The target was a bacterial DUF5615 domain-containing protein. Its binding site combined a strand near the C terminus with a helical surface bearing tyrosine and leucine side chains.

Target sequence: MKLLFDENLSPKLPLLLVSHFPDSTHVRDCSLKGFPDQRVWEYARINGFIIVSKDSDFYQRSLLYGQPPKFIWLRIGNCTTYHLISLILKHKQAIKRFSDNSTESVLVIT

Starting minibinder sequence: SVTTVPGLGDKNVGGRIVPFKDPLKVAYLDKKNNLWFYDIKTGKKTLIATSDEVSPEAKSPENLRAAADNELLYRTKDGKFRIYRFAQ

Modelled complex:
Amino acid sequence: MKLLFDENLSPKLPLLLVSHFPDSTHVRDCSLKGFPDQRVWEYARINGFIIVSKDSDFYQRSLLYGQPPKFIWLRIGNCTTYHLISLILKHKQAIKRFSDNSTESVLVIT
Amino acid sequence: SVTTVPGLGDKNVGGRIVPFKDPLKVAYLDKKNNLWFYDIKTGKKTLIATSDEVSPEAKSPENLRAAADNELLYRTKDGKFRIYRFAQ
Repeated sequence: MKLLFDENLSPKLPLLLVSHFPDSTHVRDCSLKGFPDQRVWEYARINGFIIVSKDSDFYQRSLLYGQPPKFIWLRIGNCTTYHLISLILKHKQAIKRFSDNSTESVLVIT
Repeated sequence: SVTTVPGLGDKNVGGRIVPFKDPLKVAYLDKKNNLWFYDIKTGKKTLIATSDEVSPEAKSPENLRAAADNELLYRTKDGKFRIYRFAQ
């Protein structure tokens, strides 16, 4: 399963998570920095990424258009990147089940 | 905690979806421009306003948005704003 971290999350996340999510990337690393959410959405759909973001726009798009792509919505306050890594790893098995599920479009993490 | 949400692709959604603080509650415009409140957990839909009442410009975020945790702000055809309030 491949994660795409949006602009508002640390660009270090793919490297810091590489042992668990080796094919994941950040919008900076695929030339999407500063692009509209529609371009990020389409890139994720075509390339088989799950979008990870705090942004409610991706939630709205996911409900409207369905998967692909799947969306992990982080409904969390401000936190350190290491707290976010801990949270993602805490829920790794839920993320895997979500990735393998054929009907669910959004995983909400709080 | 974690929660999963299905898509709304089969609910006749026409465009704009407005989420609230509770991710299992949304408002949306259907394909005929009627405005609905939908509780994803219970499956209950409530008609907020018909297409005859809703502004044709309701797809714009300024004309259809969450105003509070349990309140939807929407614009009517006469150019006025109304609030739909639901139980938390």

The binder's first strand paired with the target through backbone hydrogen bonds from S1, T3 and V5 to target T110, V108, V106 and S105. Binder L8, V13, I17 and P19 covered the helical patch formed by target Y59, L63 and L64. Each candidate was made from the best design so far, termed the template, and compared with it. All structures and outcomes were computational predictions, untested by experiment.

## Candidate 1

In I17→L/V26→F, the original isoleucine lay against target L63 and L64, while the valine grazed target Y59 and L63. Predicted affinity decreased, and the starting design remained the template. No reliable pose emerged; altered branching or added bulk may have disturbed the fit around the helix.

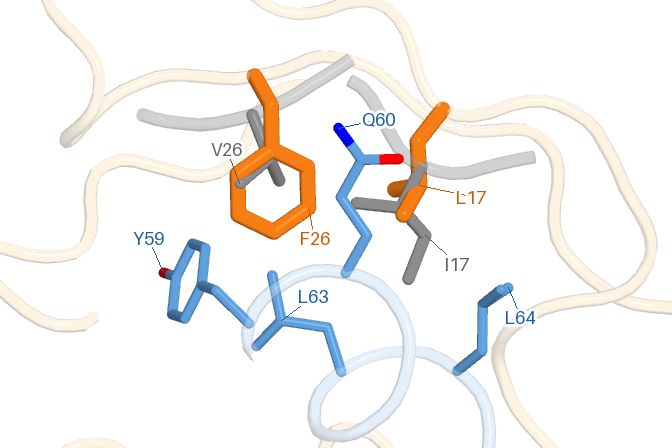
I17→L/V26→F near target Y59, Q60, L63 and L64, with old side chains in gray, new ones in orange and target residues in blue. Throughout, dashed lines are the polar contacts of just the one model drawn; a bond that most other predictions lack is treated as absent in the text.

## Candidate 2

G7→R/P19→A replaced a loop glycine whose backbone hydrogen-bonded to target S105 and a second-strand proline resting on target Y59. The pair was expected to enhance affinity and became the template. A19 kept the tyrosine contact, while R7 lay against target Y65 and G66 and hydrogen-bonded to the backbone of L64 and Y65. Arginine is well suited to donating bonds to exposed carbonyls at a helix end, although either mutation could have supplied the gain.

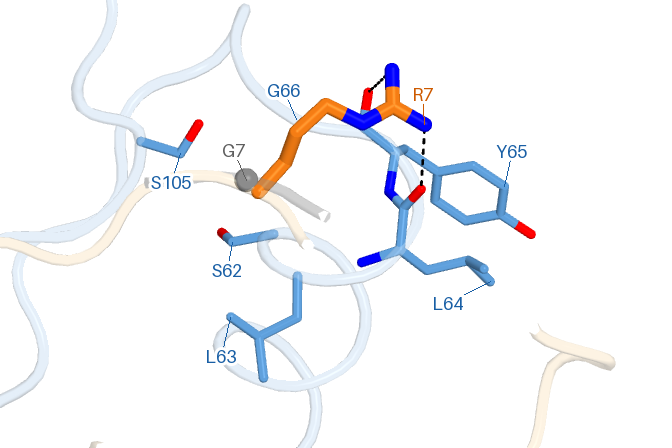
G7→R beside target residues S62 to G66 and S105.

## Candidate 3

F20→N altered a loop residue that bonded to target R75 through its backbone. The mutation was predicted to be deleterious and was dropped. The binder could not be placed with confidence, and a backbone contact did not explain a side-chain preference. The ring may have supported the loop's shape.

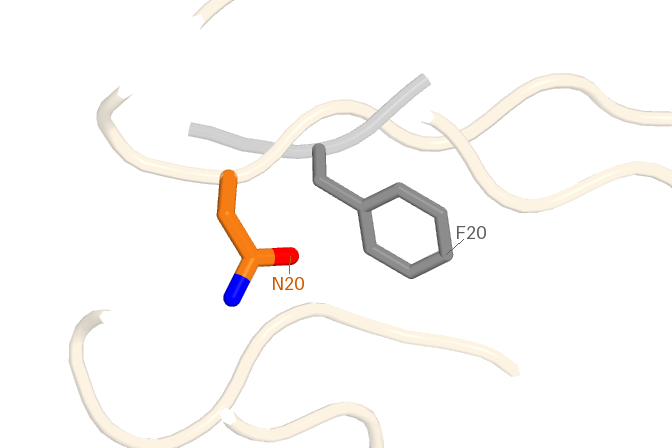
F20→N, with no target residue near enough to be drawn.

## Candidate 4

P6→T/G14→A changed a proline that brushed target L63, T103 and S105, and a glycine without lasting target contact. The combination was predicted to be neutral, so the template stood. T6 settled against target T103 and binder P23 against target Y59, but these added contacts apparently brought no net benefit.

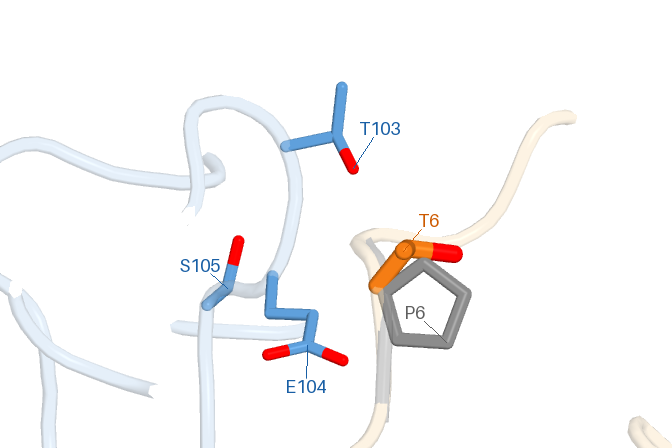
P6→T beside target T103, E104 and S105.

## Candidate 5

T3→V/A19→V affected a threonine paired with the backbone of target V108 and an alanine touching target Y59. Predicted affinity decreased sharply, and neither mutation was kept. No dependable pose was obtained. A branched valine may have crowded the tyrosine, or the first strand may have suffered from losing the threonine hydroxyl.

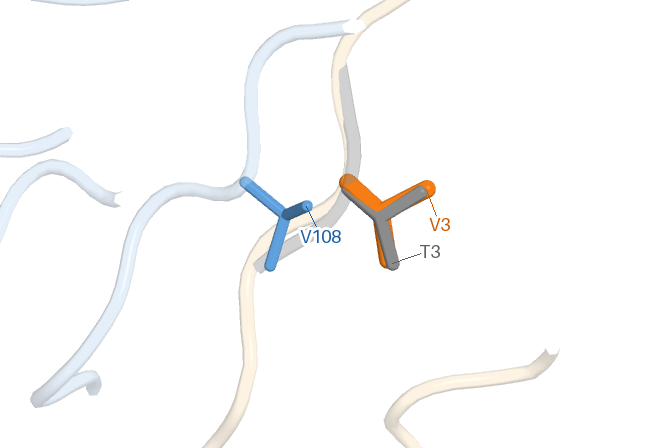
T3→V opposite target V108.

## Candidate 6

I17→V/F20→H replaced residues whose backbones bonded to target Q60 and R75, respectively; the isoleucine also covered target L63 and L64. The pair was predicted to destabilize the complex and was discarded. With the binding mode uncertain, the cause could only be inferred, but both mutations reduced hydrophobic character.

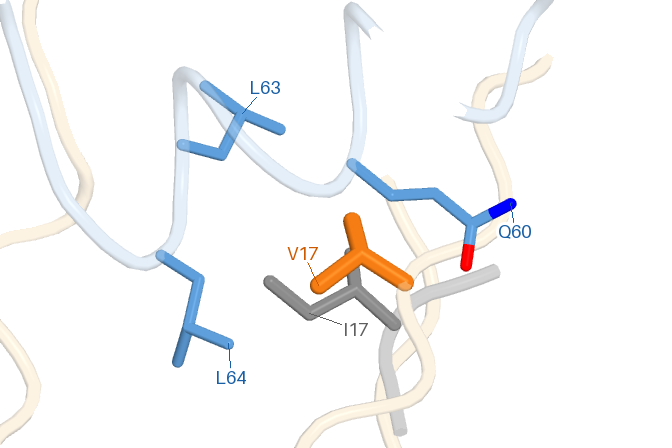
I17→V near target Q60, L63 and L64.

## Candidate 7

P6→T was next made alone, at the proline that skimmed target L63, T103 and S105. Predicted affinity was essentially unchanged, and the template was retained. T6 contacted target T103 and E104, while binder V2 reached target L107 and binder P23 met target Y59. Threonine thus appeared tolerated here without being an advantage.

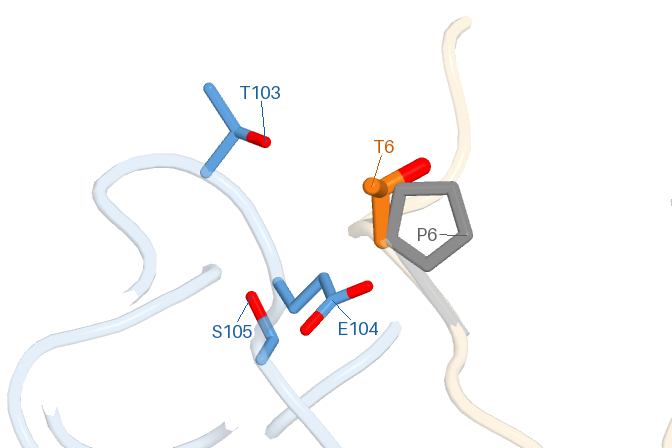
P6→T alongside target T103, E104 and S105.

## Candidate 8

T4→K placed lysine in the first strand, where threonine had leaned on target E104. This was expected to reduce affinity and was not adopted. Despite the prospect of a salt bridge to the glutamate, no well-defined complex resulted. The long, charged side chain may have fitted poorly beside the paired strands.

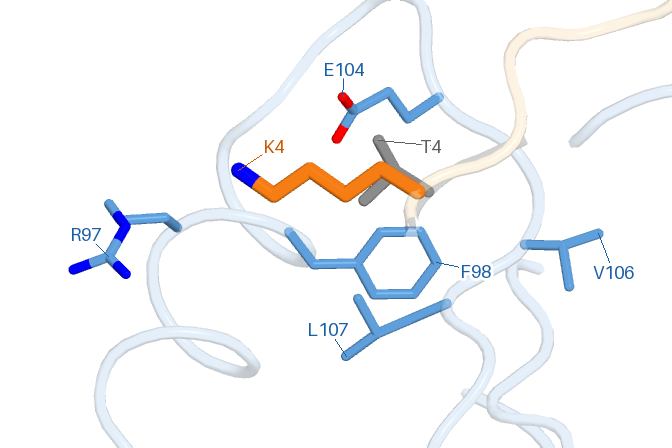
T4→K among target R97, F98, E104, V106 and L107.

## Candidate 9

R7→K/A19→G exchanged the arginine bonded to the backbone of target L64 and Y65 and removed the methyl group facing target Y59. The mutations were predicted to diminish binding greatly and were rejected. The pose was unresolved. Lysine may have failed to reproduce arginine's hydrogen bonds, and glycine may have loosened the second strand, but their effects could not be separated.

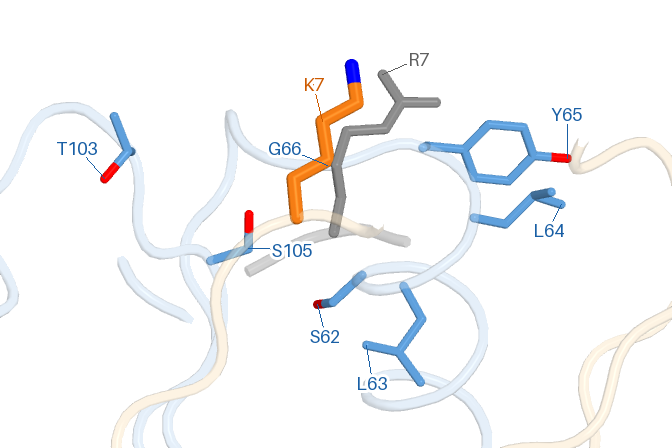
R7→K near target residues S62 to G66, T103 and S105.

## Candidate 10

In V13→A/L24→N/Y84→W, the valine had rested on target L64, the leucine had grazed target Y59, and the tyrosine had no persistent target contact. Predicted affinity increased, and all three mutations entered the template.

A13 and N24 touched the target only lightly, and W84 made no stable contact. However, binder V2, T3 and T4 gained packing against target I109, V108 and L107, respectively. The benefit may therefore have been indirect, through better seating of the first strand, and could not be assigned to one mutation.

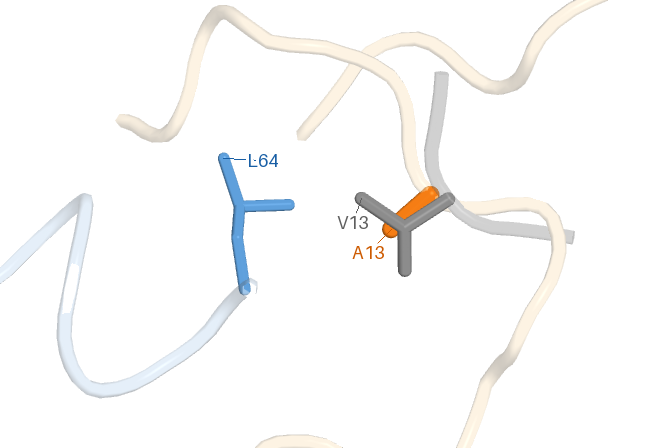
V13→A next to target L64.

## Candidate 11

L8→M changed a loop leucine that both nestled against target L63 and hydrogen-bonded to it, backbone to backbone. The substitution was predicted to be strongly deleterious, leaving the template as it was. No trustworthy pose remained. Although also hydrophobic, methionine is unbranched and more flexible, so leucine's shape probably helped hold this loop against the helix.

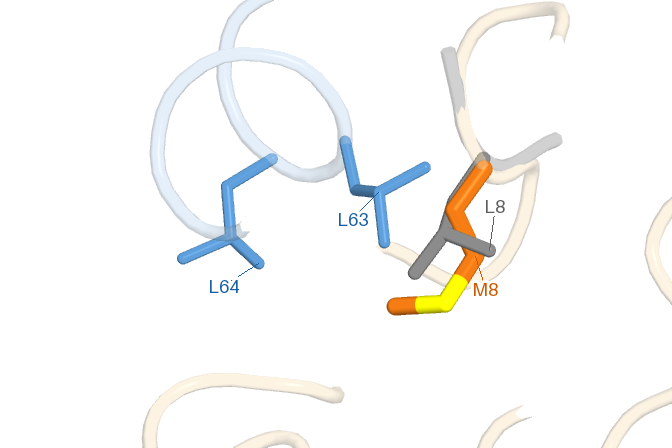
L8→M beside target L63 and L64.

## Candidate 12

T4→A shortened the threonine that now contacted target E104 and L107. It was predicted to boost binding and was carried forward. A4 retained only the E104 contact. Binder V5 gained packing against target V106 but lost a backbone hydrogen bond to target E104, and binder T3 lost its packing with target V108. Together with the lysine result, this suggested that a small side chain let the strand settle more favorably.

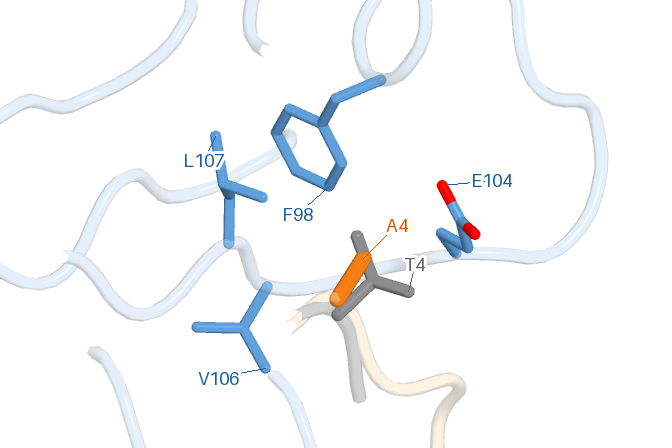
T4→A among target F98, E104, V106 and L107.

## Candidate 13

P6→T/A66→P involved the proline lightly touching target L63 and T103 to S105, and a strand alanine without sustained target contact. The pair was predicted to stabilize the complex and became the template.

T6 met target T103 and E104, and the backbone of binder A19 gained a hydrogen bond to target R75, while binder V5 lost its packing with target V106. Because P6→T had been neutral earlier, the gain might have reflected P66, the changed template or a combination of effects.

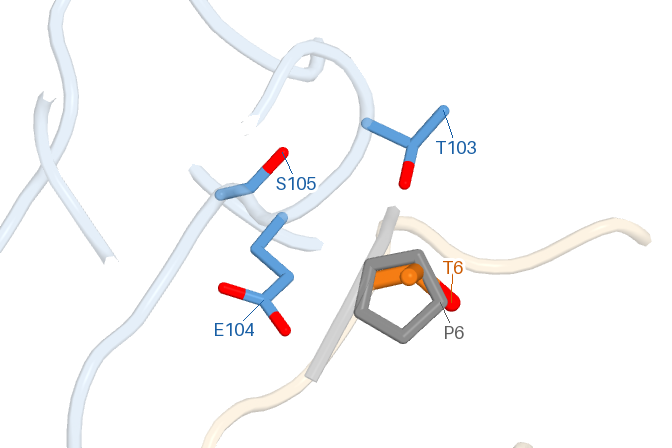
P6→T with target T103, E104 and S105.

## Candidate 14

I17→V/K80→R altered the isoleucine lying across target Q60, L63 and L64, and a lysine with no consistent target partner. Predicted affinity decreased, so the template was unchanged. V17 kept its other contacts but no longer reached target L63, and binder A19 lost its bond to target R75. These losses pointed to the shorter side chain, without excluding an effect of R80.

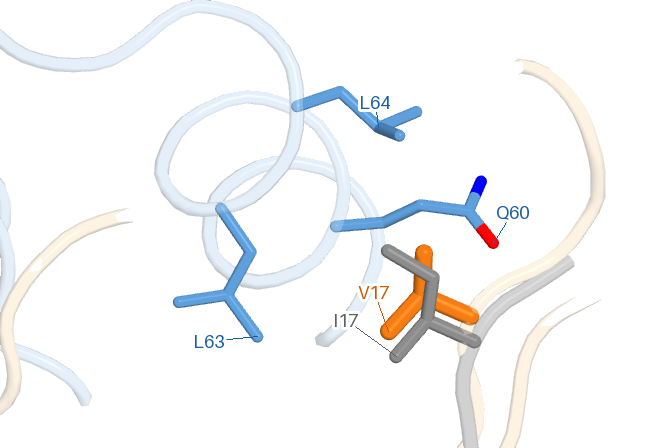
I17→V beside target Q60, L63 and L64.

## Candidate 15

R7→W replaced the arginine that lay against target L63, Y65 and G66 and bonded to the backbone of L64 and Y65. A large decrease in affinity was predicted, and arginine was retained. Tryptophan contacted target L63 through G66 but formed neither hydrogen bond, and binder T6 lost contact with target E104. Broader packing apparently could not replace the polar interactions at the helix end.

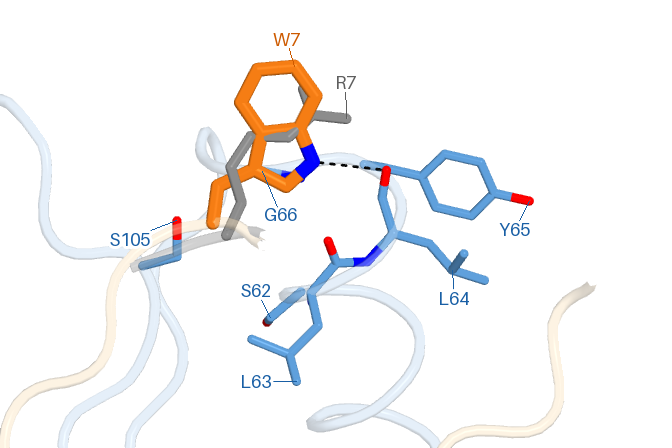
R7→W near target residues S62 to G66 and S105.

## Candidate 16

R7→L/L8→Y changed both the arginine at the end of the target helix and the leucine anchored to target L63. The pair was predicted to destabilize the complex severely and was set aside.

L7 shifted to target Y59, S62 and L63, with a backbone bond to S105, while Y8 merely brushed target G66. Binder D10 now paired with the backbone of target L63 and L64, and binder V26 met target Y59. Binder T6, I17 and A19 lost their respective contacts with target E104, L64 and R75. The loop appeared to have slipped into a less favorable register.

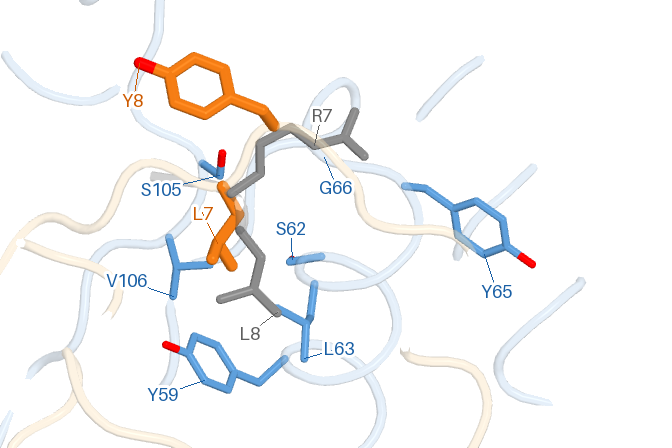
R7→L/L8→Y among target Y59, S62, L63, Y65, G66, S105 and V106.

## Candidate 17

I17→V alone trimmed the side chain spanning target Q60, L63 and L64. It was expected to reduce affinity and was not kept. Contact with target L63 again disappeared, as did the bond between binder A19 and target R75. Valine was thus sufficient for these losses, suggesting that isoleucine's extra carbon was needed to bridge the two target leucines.

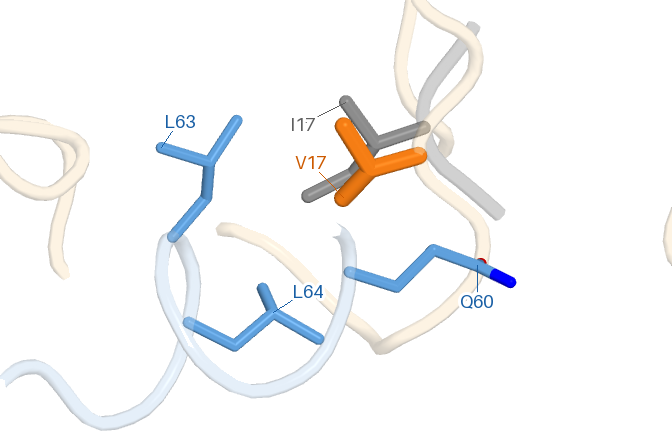
I17→V facing target Q60, L63 and L64.

## The best design and the target's preferences

Candidate 13 was the best design, with predicted affinity far above that of the start. It carried T4→A/P6→T/G7→R/V13→A/P19→A/L24→N/A66→P/Y84→W, and its interface was modelled with confidence.

Final sequence: SVTAVTRLGDKNAGGRIVAFKDPNKVAYLDKKNNLWFYDIKTGKKTLIATSDEVSPEAKSPENLRPAADNELLYRTKDGKFRIWRFAQ

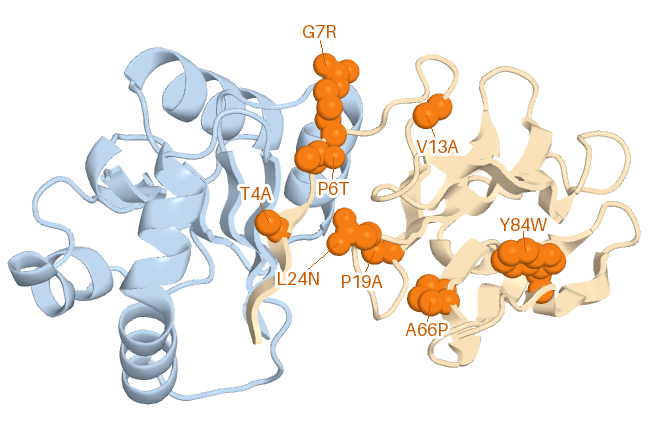
The final complex, with the target in pale blue, the binder in pale orange and side chains differing from the start as orange spheres.

The predictions favored a binder that engaged both the target's terminal strand and its helical patch. Binder S1, T3 and V5 supplied the strand pairing, with a small alanine preferred at position 4. At the helix, the favored binder residues were arginine at 7 to bond to the target backbone, leucine at 8 to fit target L63, and isoleucine at 17 to span target L63 and L64. Binder A19 sat against target Y59 and W73, and the backbone of binder residues 19 to 21 held target R75, with phenylalanine preferred at 20. The case for alanine at 19 rested only on combined mutations, as did any benefit at binder positions 6, 13, 24, 66 and 84.

The predictions argued against lysine at binder position 4, tryptophan at 7, methionine at 8, valine at 17 and asparagine at 20, each unfavorable on its own. Around the target helix, they favored exact side-chain shape and preserved hydrogen bonds, and even conservative hydrophobic replacements were expected to reduce affinity.